Client: The target is a bacterial haloacid dehalogenase: MSWDQTINQLKSEMDAKHAAREDALKAARSLIQTCSKCIKTIHRNNFAEAQNLLNQAYEQAAEARIQVNEHPEIEYAGYLQDAEKELVEAAGCLALAQNQPLPTYQDLNVNATSYLNGMGECASEMRRFVLDQMRAGNLPEAERLLYHMEEIYDDLTTFDYPDGLTGGLRRTCDALRAVIERTRADLTLTKIQHDLITELKNAKKA

The starting nanobody, numbered sequentially along its chain, is: DVQLQESGGGLVQAGGSLRLSCAASGSISDFGQMGWWRQAPGKEREFVARIFSSGGTALADSVKGRFTISIDSAENTLALQMNRLKPEDTAVYYCFAFTEKLYWGQGTQVTVSS

Co-folded model of the target and the binder:
Amino acid sequence: MSWDQTINQLKSEMDAKHAAREDALKAARSLIQTCSKCIKTIHRNNFAEAQNLLNQAYEQAAEARIQVNEHPEIEYAGYLQDAEKELVEAAGCLALAQNQPLPTYQDLNVNATSYLNGMGECASEMRRFVLDQMRAGNLPEAERLLYHMEEIYDDLTTFDYPDGLTGGLRRTCDALRAVIERTRADLTLTKIQHDLITELKNAKKA
Amino acid sequence: DVQLQESGGGLVQAGGSLRLSCAASGSISDFGQMGWWRQAPGKEREFVARIFSSGGTALADSVKGRFTISIDSAENTLALQMNRLKPEDTAVYYCFAFTEKLYWGQGTQVTVSS
């Protein structure tokens, strides 16, 4: 085999790896976009469309995983992990908004790191739903969502492992804790004001 | 590779019932989720129902209260019970399974006459 034949064979091999990497990146970006749109759609209480978007995200996740499986030598983990994290967040948000059990990481076919961080971001996202329920006067639903935020936080903080292994879970938990503290304060104040208004109205009737 | 085969489609009068089945070549307990999509003539494919391996279900708003999705692990089948059928439910129904990738069945026709 000549030097020229060796060089051409290596170029052909590198071209295939480059194409696979570009396809995986495109699939991961599409997945992130679909999940972001899904989360926005959940906030608008359009759960039917959110479910359609989530199903599109499952298709895009399957495409991205095929590229990684076919080309395991590619350093892909960062692209796919970010995209899978968004998928977990979208799926978790849709389940919690509808008072359904959270999907497992096996249900979503994602790795542990993406699942843990995605659930942390899901819990942080619940603050917006809590505020929406408070504005609508639905305090029991606001309390339910806050309870789930706290439960997720408590469980995630039990993962005491190096950040390299957990994909930065400590930072995710720190952000979530700050969100929980603000949300708890808002809900507590709203409940106190609601109770005061009720007592004032009752006193006028007396 | 997972192969999916739907059965149970057919013609039914409005208000009637049908039960769709989907047989899988692989063990359903190993799947992350299974479900149904449908496509009416001239329309885009639409989600109908899905069930996670953990048991959590989701149904499209248009079928909530009328359709039920279930897994029979002993028979290794997915089922869709369709009650109080409407002409709008007329479509080809596709079974899907989500494992390491997305698998689809060939589809079964459901026709609801008025």

Consultant: The structures, and whether each change helps or harms binding, are computed predictions that no measurement has confirmed.

Client: What does G32R, in the binder's CDR1, do?

Consultant: Predicted affinity falls. The glycine only grazes target Q106 and D107, and with arginine the binder has no reliable placement. The long side chain may be hard to accommodate there. The starting design remains the template, the design each trial builds on.

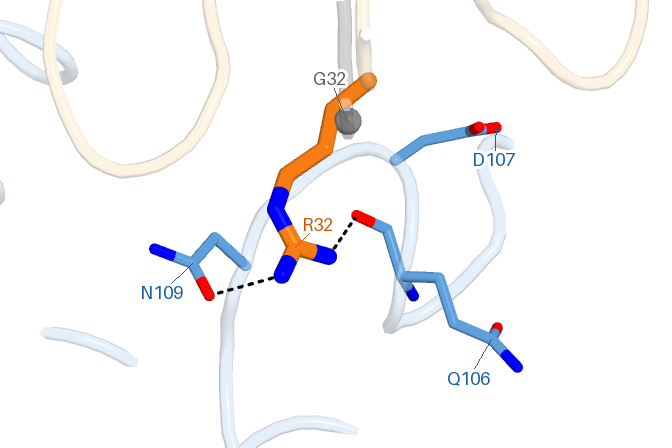
G32R near target Q106, D107 and N109, with the old side chain gray, the new one orange and target residues blue. The close-ups each come from a single predicted structure, whose polar contacts are dashed; the description keeps to bonds found in a majority of the models.

Client: And F98Y, in CDR3?

Consultant: Predicted affinity rises, and F98Y joins the template. The phenylalanine rests against target Y58 and N109. Tyrosine keeps both contacts, adds packing on target L108, and hydrogen-bonds to target R65 and the L108 backbone. Its hydroxyl probably reaches polar partners while the ring keeps its place.

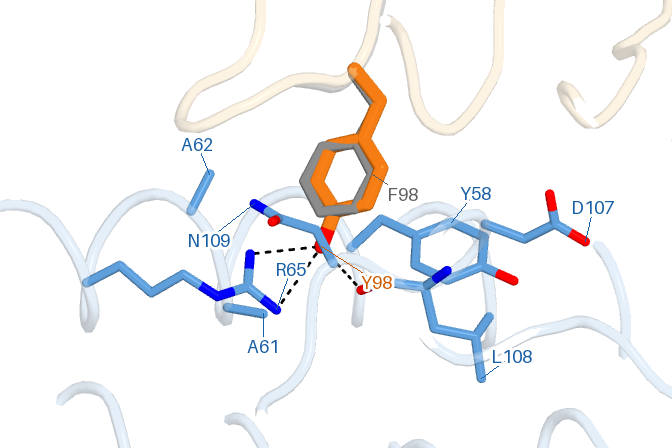
F98Y among target Y58, R65, L108 and N109.

Client: What about G32N, Q33I and E100Q together?

Consultant: Predicted affinity falls steeply, so none is kept. In the template, binder Q33 lies against target Y58, while binder G32 and E100 only brush the surface. The variant cannot be placed with confidence, leaving no contacts to show which mutation is responsible.

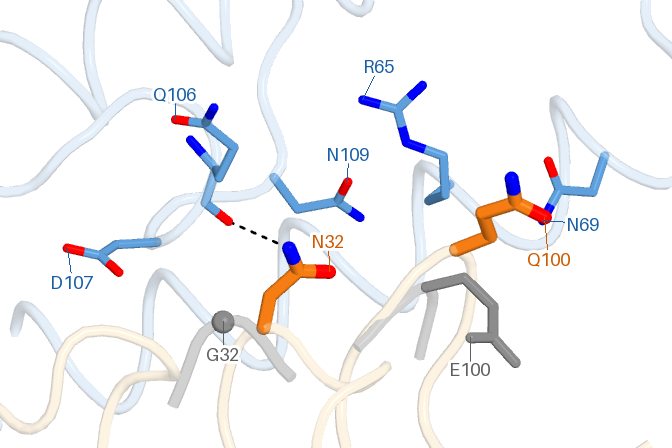
G32N and E100Q with target R65, Q106, D107 and N109.

Client: How does F52K, in CDR2, fare?

Consultant: It brings a large fall in predicted affinity, and F52 stays. The ring covers target P103, D107 and L108, whereas the lysine variant finds no convincing pose. Although a positive charge might seem to suit D107, this patch appears to prefer a broad nonpolar face.

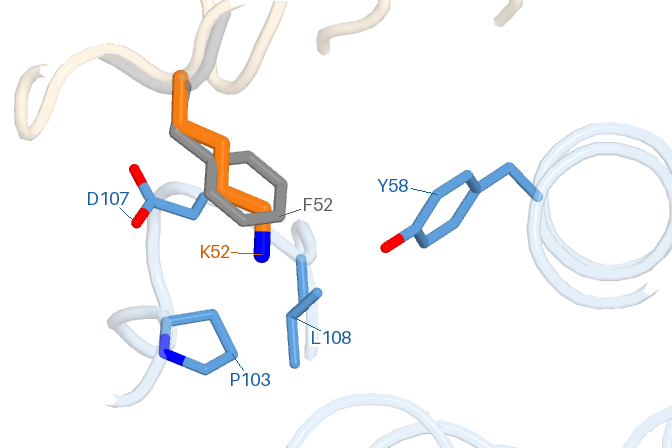
F52K laid onto the template's pose, with target Y58, P103, D107 and L108.

Client: Suppose G32N is paired with S53I?

Consultant: Predicted affinity rises sharply, and both enter the template. Where glycine made little contact, binder N32 hydrogen-bonds to the backbone of target Q106 and packs against N109. Binder I53 trades serine's hydrogen bonds to target D107 for packing on Q106 and D107.

Other contacts shift too. Binder Q33 gains hydrogen bonds to target Y58 and the D107 backbone, and binder W37 meets target N52, while binder F47 and F52 lose target N55 and L108, respectively. The loops seem to fit better overall, but neither mutation can take sole credit.

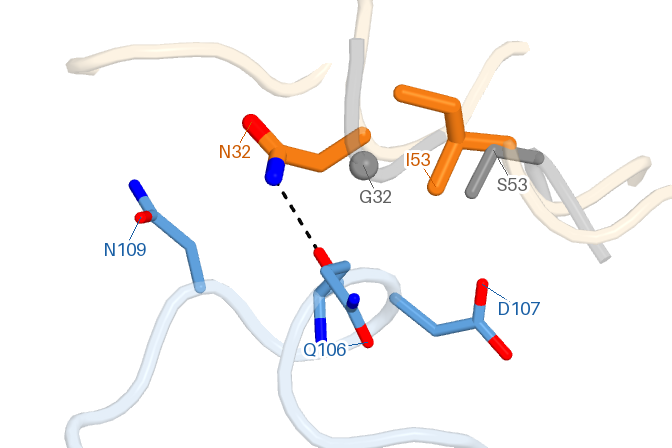
S53I and G32N beside target Q106, D107 and N109.

Client: What comes of F52L with E100D?

Consultant: A steep fall in predicted affinity, so the template stands. Binder L52 still meets target D107 but loses P103, and binder Y98 stops packing on target L108. Binder position 100 stays peripheral with either acid. Losing the ring is the likelier cause, though this trial does not isolate it.

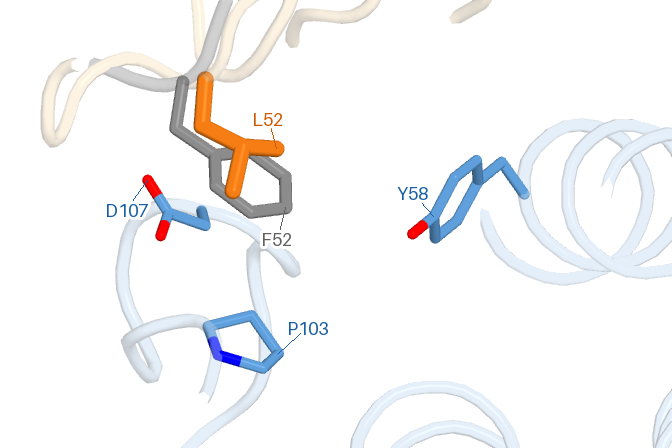
F52L with target Y58, P103 and D107.

Client: And F96L, T99G and E100D, all in CDR3?

Consultant: Predicted affinity rises, and all three carry forward. The contacts do not explain why. Binder L96 just reaches target N55, where phenylalanine had no steady contact, and binder D100 remains marginal. Binder G99 lacks threonine's backbone hydrogen bond to target N109, and binder Y98 loses its contacts with target L108.

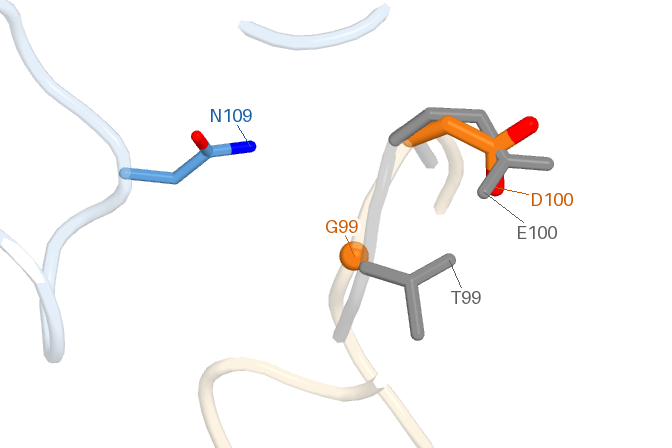
E100D and T99G near target N109.

Client: What happens with I53E and A58G?

Consultant: Predicted affinity falls, and both are dropped. Binder E53 makes a backbone hydrogen bond to target D107, but gives up isoleucine's packing and puts a negative charge near that aspartate, so repulsion is plausible. Binder position 58 skims target Q100 either way. The template's hydrogen bond from binder R50 to target Q51 also disappears.

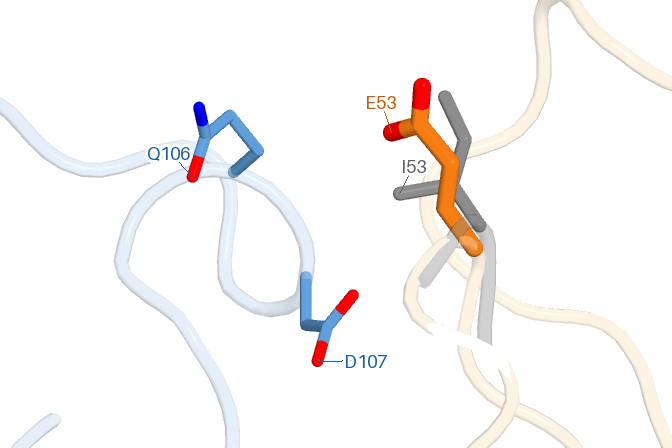
I53E beside target Q106 and D107.

Client: How about R50Y with L96I?

Consultant: The pair sends predicted affinity far down and is not kept. Binder Y50 lies against target N55 and Y58 instead of bonding to Q51, and binder I96 loses leucine's light touch on target N55. Binder Y98 regains its bond to the target L108 backbone, but the added contacts apparently cannot make up for what is lost.

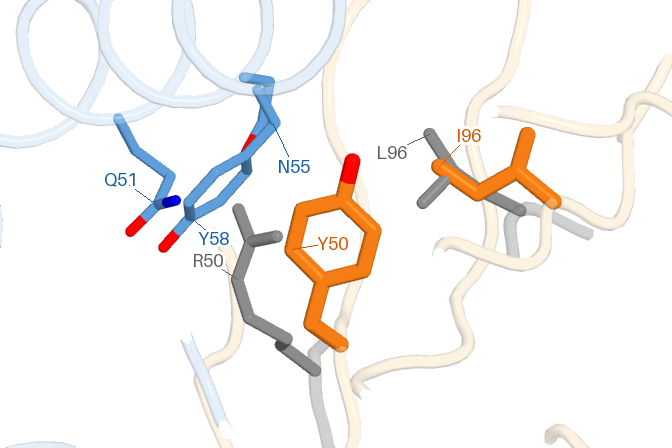
R50Y and L96I with target Q51, N55 and Y58.

Client: What do N32V, F52Y and S54D give?

Consultant: Predicted affinity falls heavily, leaving the template unchanged. No dependable pose emerges, so any explanation is tentative. Valine lacks the amide of binder N32, which in the template now bonds to both target Q106 and N109. Binder S54 hydrogen-bonds to target D107, which an aspartate could repel. The effect of tyrosine near target P103 cannot be separated out.

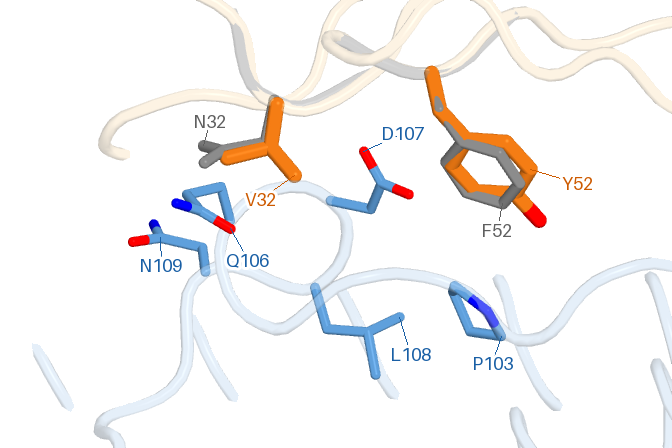
F52Y and N32V laid onto the template's pose, with target P103, Q106, D107 and N109.

Client: And N32L with Q33L?

Consultant: There is a large fall in predicted affinity, so both amides stay. Between them, these binder residues hydrogen-bond to target Y58, N109 and the backbone of Q106 and D107. The variant's placement is uncertain, but leucine side chains cannot form hydrogen bonds, which suggests that similar size is not enough.

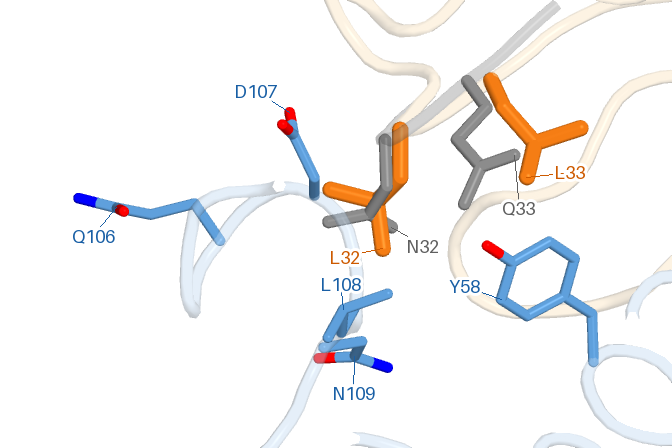
N32L and Q33L with target Y58, Q106, D107 and N109.

Client: What does Y98T do alone?

Consultant: Predicted affinity falls sharply, and Y98 is retained. Tyrosine packs against target Y58 and N109 and bonds to R65, whereas threonine holds no steady contact, probably because it is too short. Binder N32 also shifts its bond from the backbone of target Q106 to that of D107, while binder Q33 and R50 lose their bonds to target D107 and Q51. The ring may therefore help seat the wider interface.

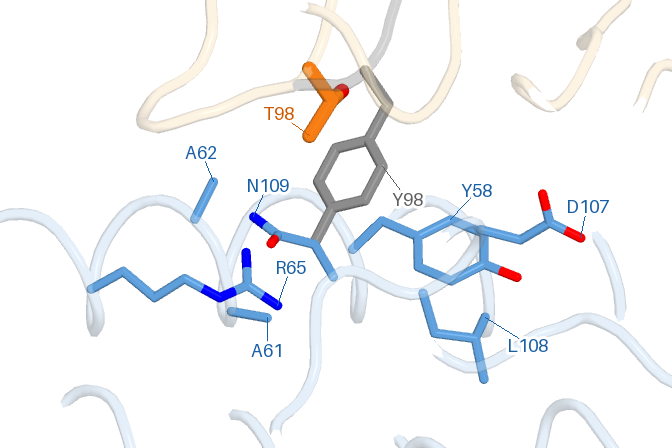
Y98T among target Y58, R65, L108 and N109.

Client: What about N32D, Q33L and L102M?

Consultant: Together they lower predicted affinity greatly, and none is adopted. They alter both hydrogen-bonding amides of CDR1 along with binder L102, which rests on target N55 and E59. Aspartate may be unwelcome near target D107, but without a trustworthy pose the blame cannot be assigned.

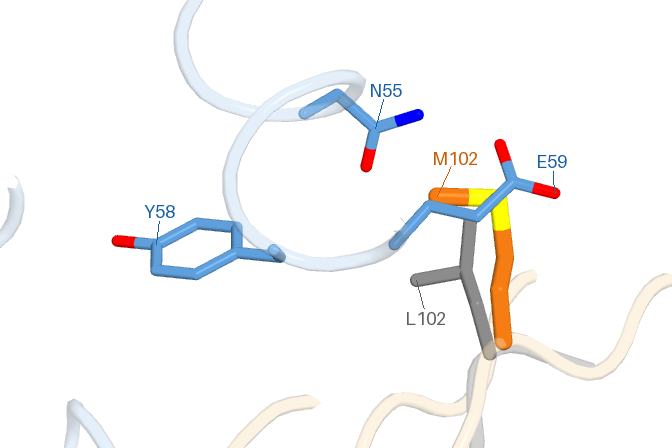
L102M laid onto the template's pose, with target N55, Y58 and E59.

Client: How do F52L, I53F and D100N fare?

Consultant: Predicted affinity falls a long way, so the template holds. Binder L52 keeps target P103 and D107 this time, so losing P103 cannot explain both leucine trials. Binder F53 replaces isoleucine's packing with a backbone hydrogen bond to target D107, and binder N100 hardly meets the target. Binder Y98 gains a bond to the target L108 backbone, while binder R50 loses target Q51. A poorer CDR2 fit is one possible reading.

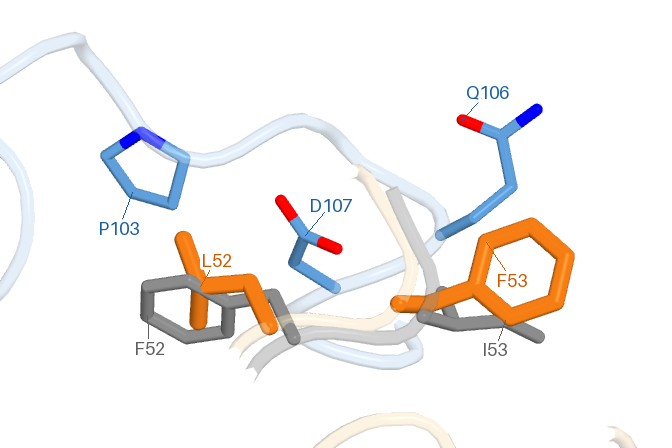
F52L and I53F beside target P103, Q106 and D107.

Client: And Q33L, R50T and F52D?

Consultant: Predicted affinity falls far below the template's, and these are discarded. The variant has no credible pose. The mutations plausibly remove hydrogen bonds to target Y58, D107 and Q51, while putting an acid in place of the ring beside D107.

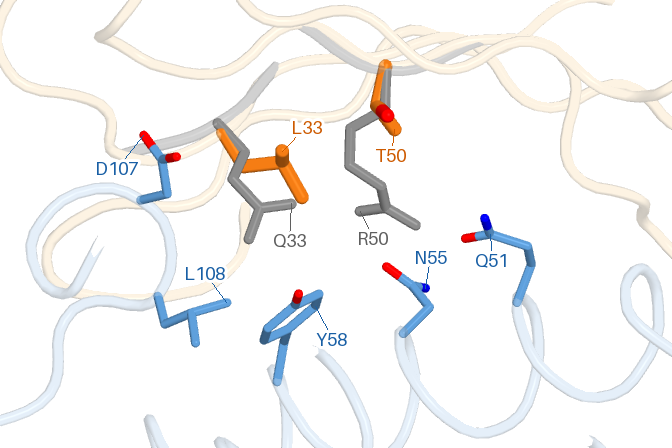
Q33L and R50T laid onto the template's pose, with target Q51, N55, Y58 and D107.

Client: Which design is best overall?

Consultant: The template carrying G32N, S53I, F96L, F98Y, T99G and E100D. Its predicted affinity is far above the starting design's, and its interface is modelled with confidence: DVQLQESGGGLVQAGGSLRLSCAASGSISDFNQMGWWRQAPGKEREFVARIFISGGTALADSVKGRFTISIDSAENTLALQMNRLKPEDTAVYYCLAYGDKLYWGQGTQVTVSS

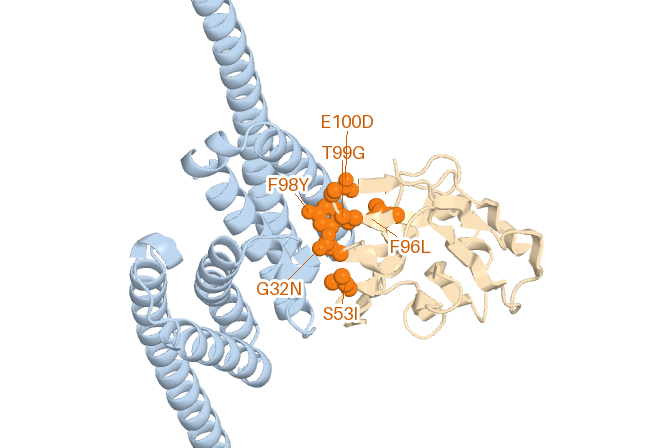
The whole final complex, with the target pale blue, the binder pale orange and side chains that differ from the start as orange spheres.

Client: So what does this target want from a binder?

Consultant: The predictions favor two aromatic anchors, each supported by single mutations: binder Y98, packing on target Y58 and N109 and bonding to R65, and binder F52 over target P103 and D107.

Combined mutations suggest the rest, with less certainty. Amides at binder 32 and 33 suit target Y58 and the stretch from Q106 to N109. Binder I53 supplies nonpolar packing, S54 offers a small hydrogen-bonding partner to target D107, and binder R50 reaches target Q51. Binder W37, F47 and L102 cover the target helix from Q51 to E59, though none is varied alone.

The predictions argue against acids near target D107, aliphatic replacements for the CDR1 amides, arginine at binder 32, and removing either anchoring ring.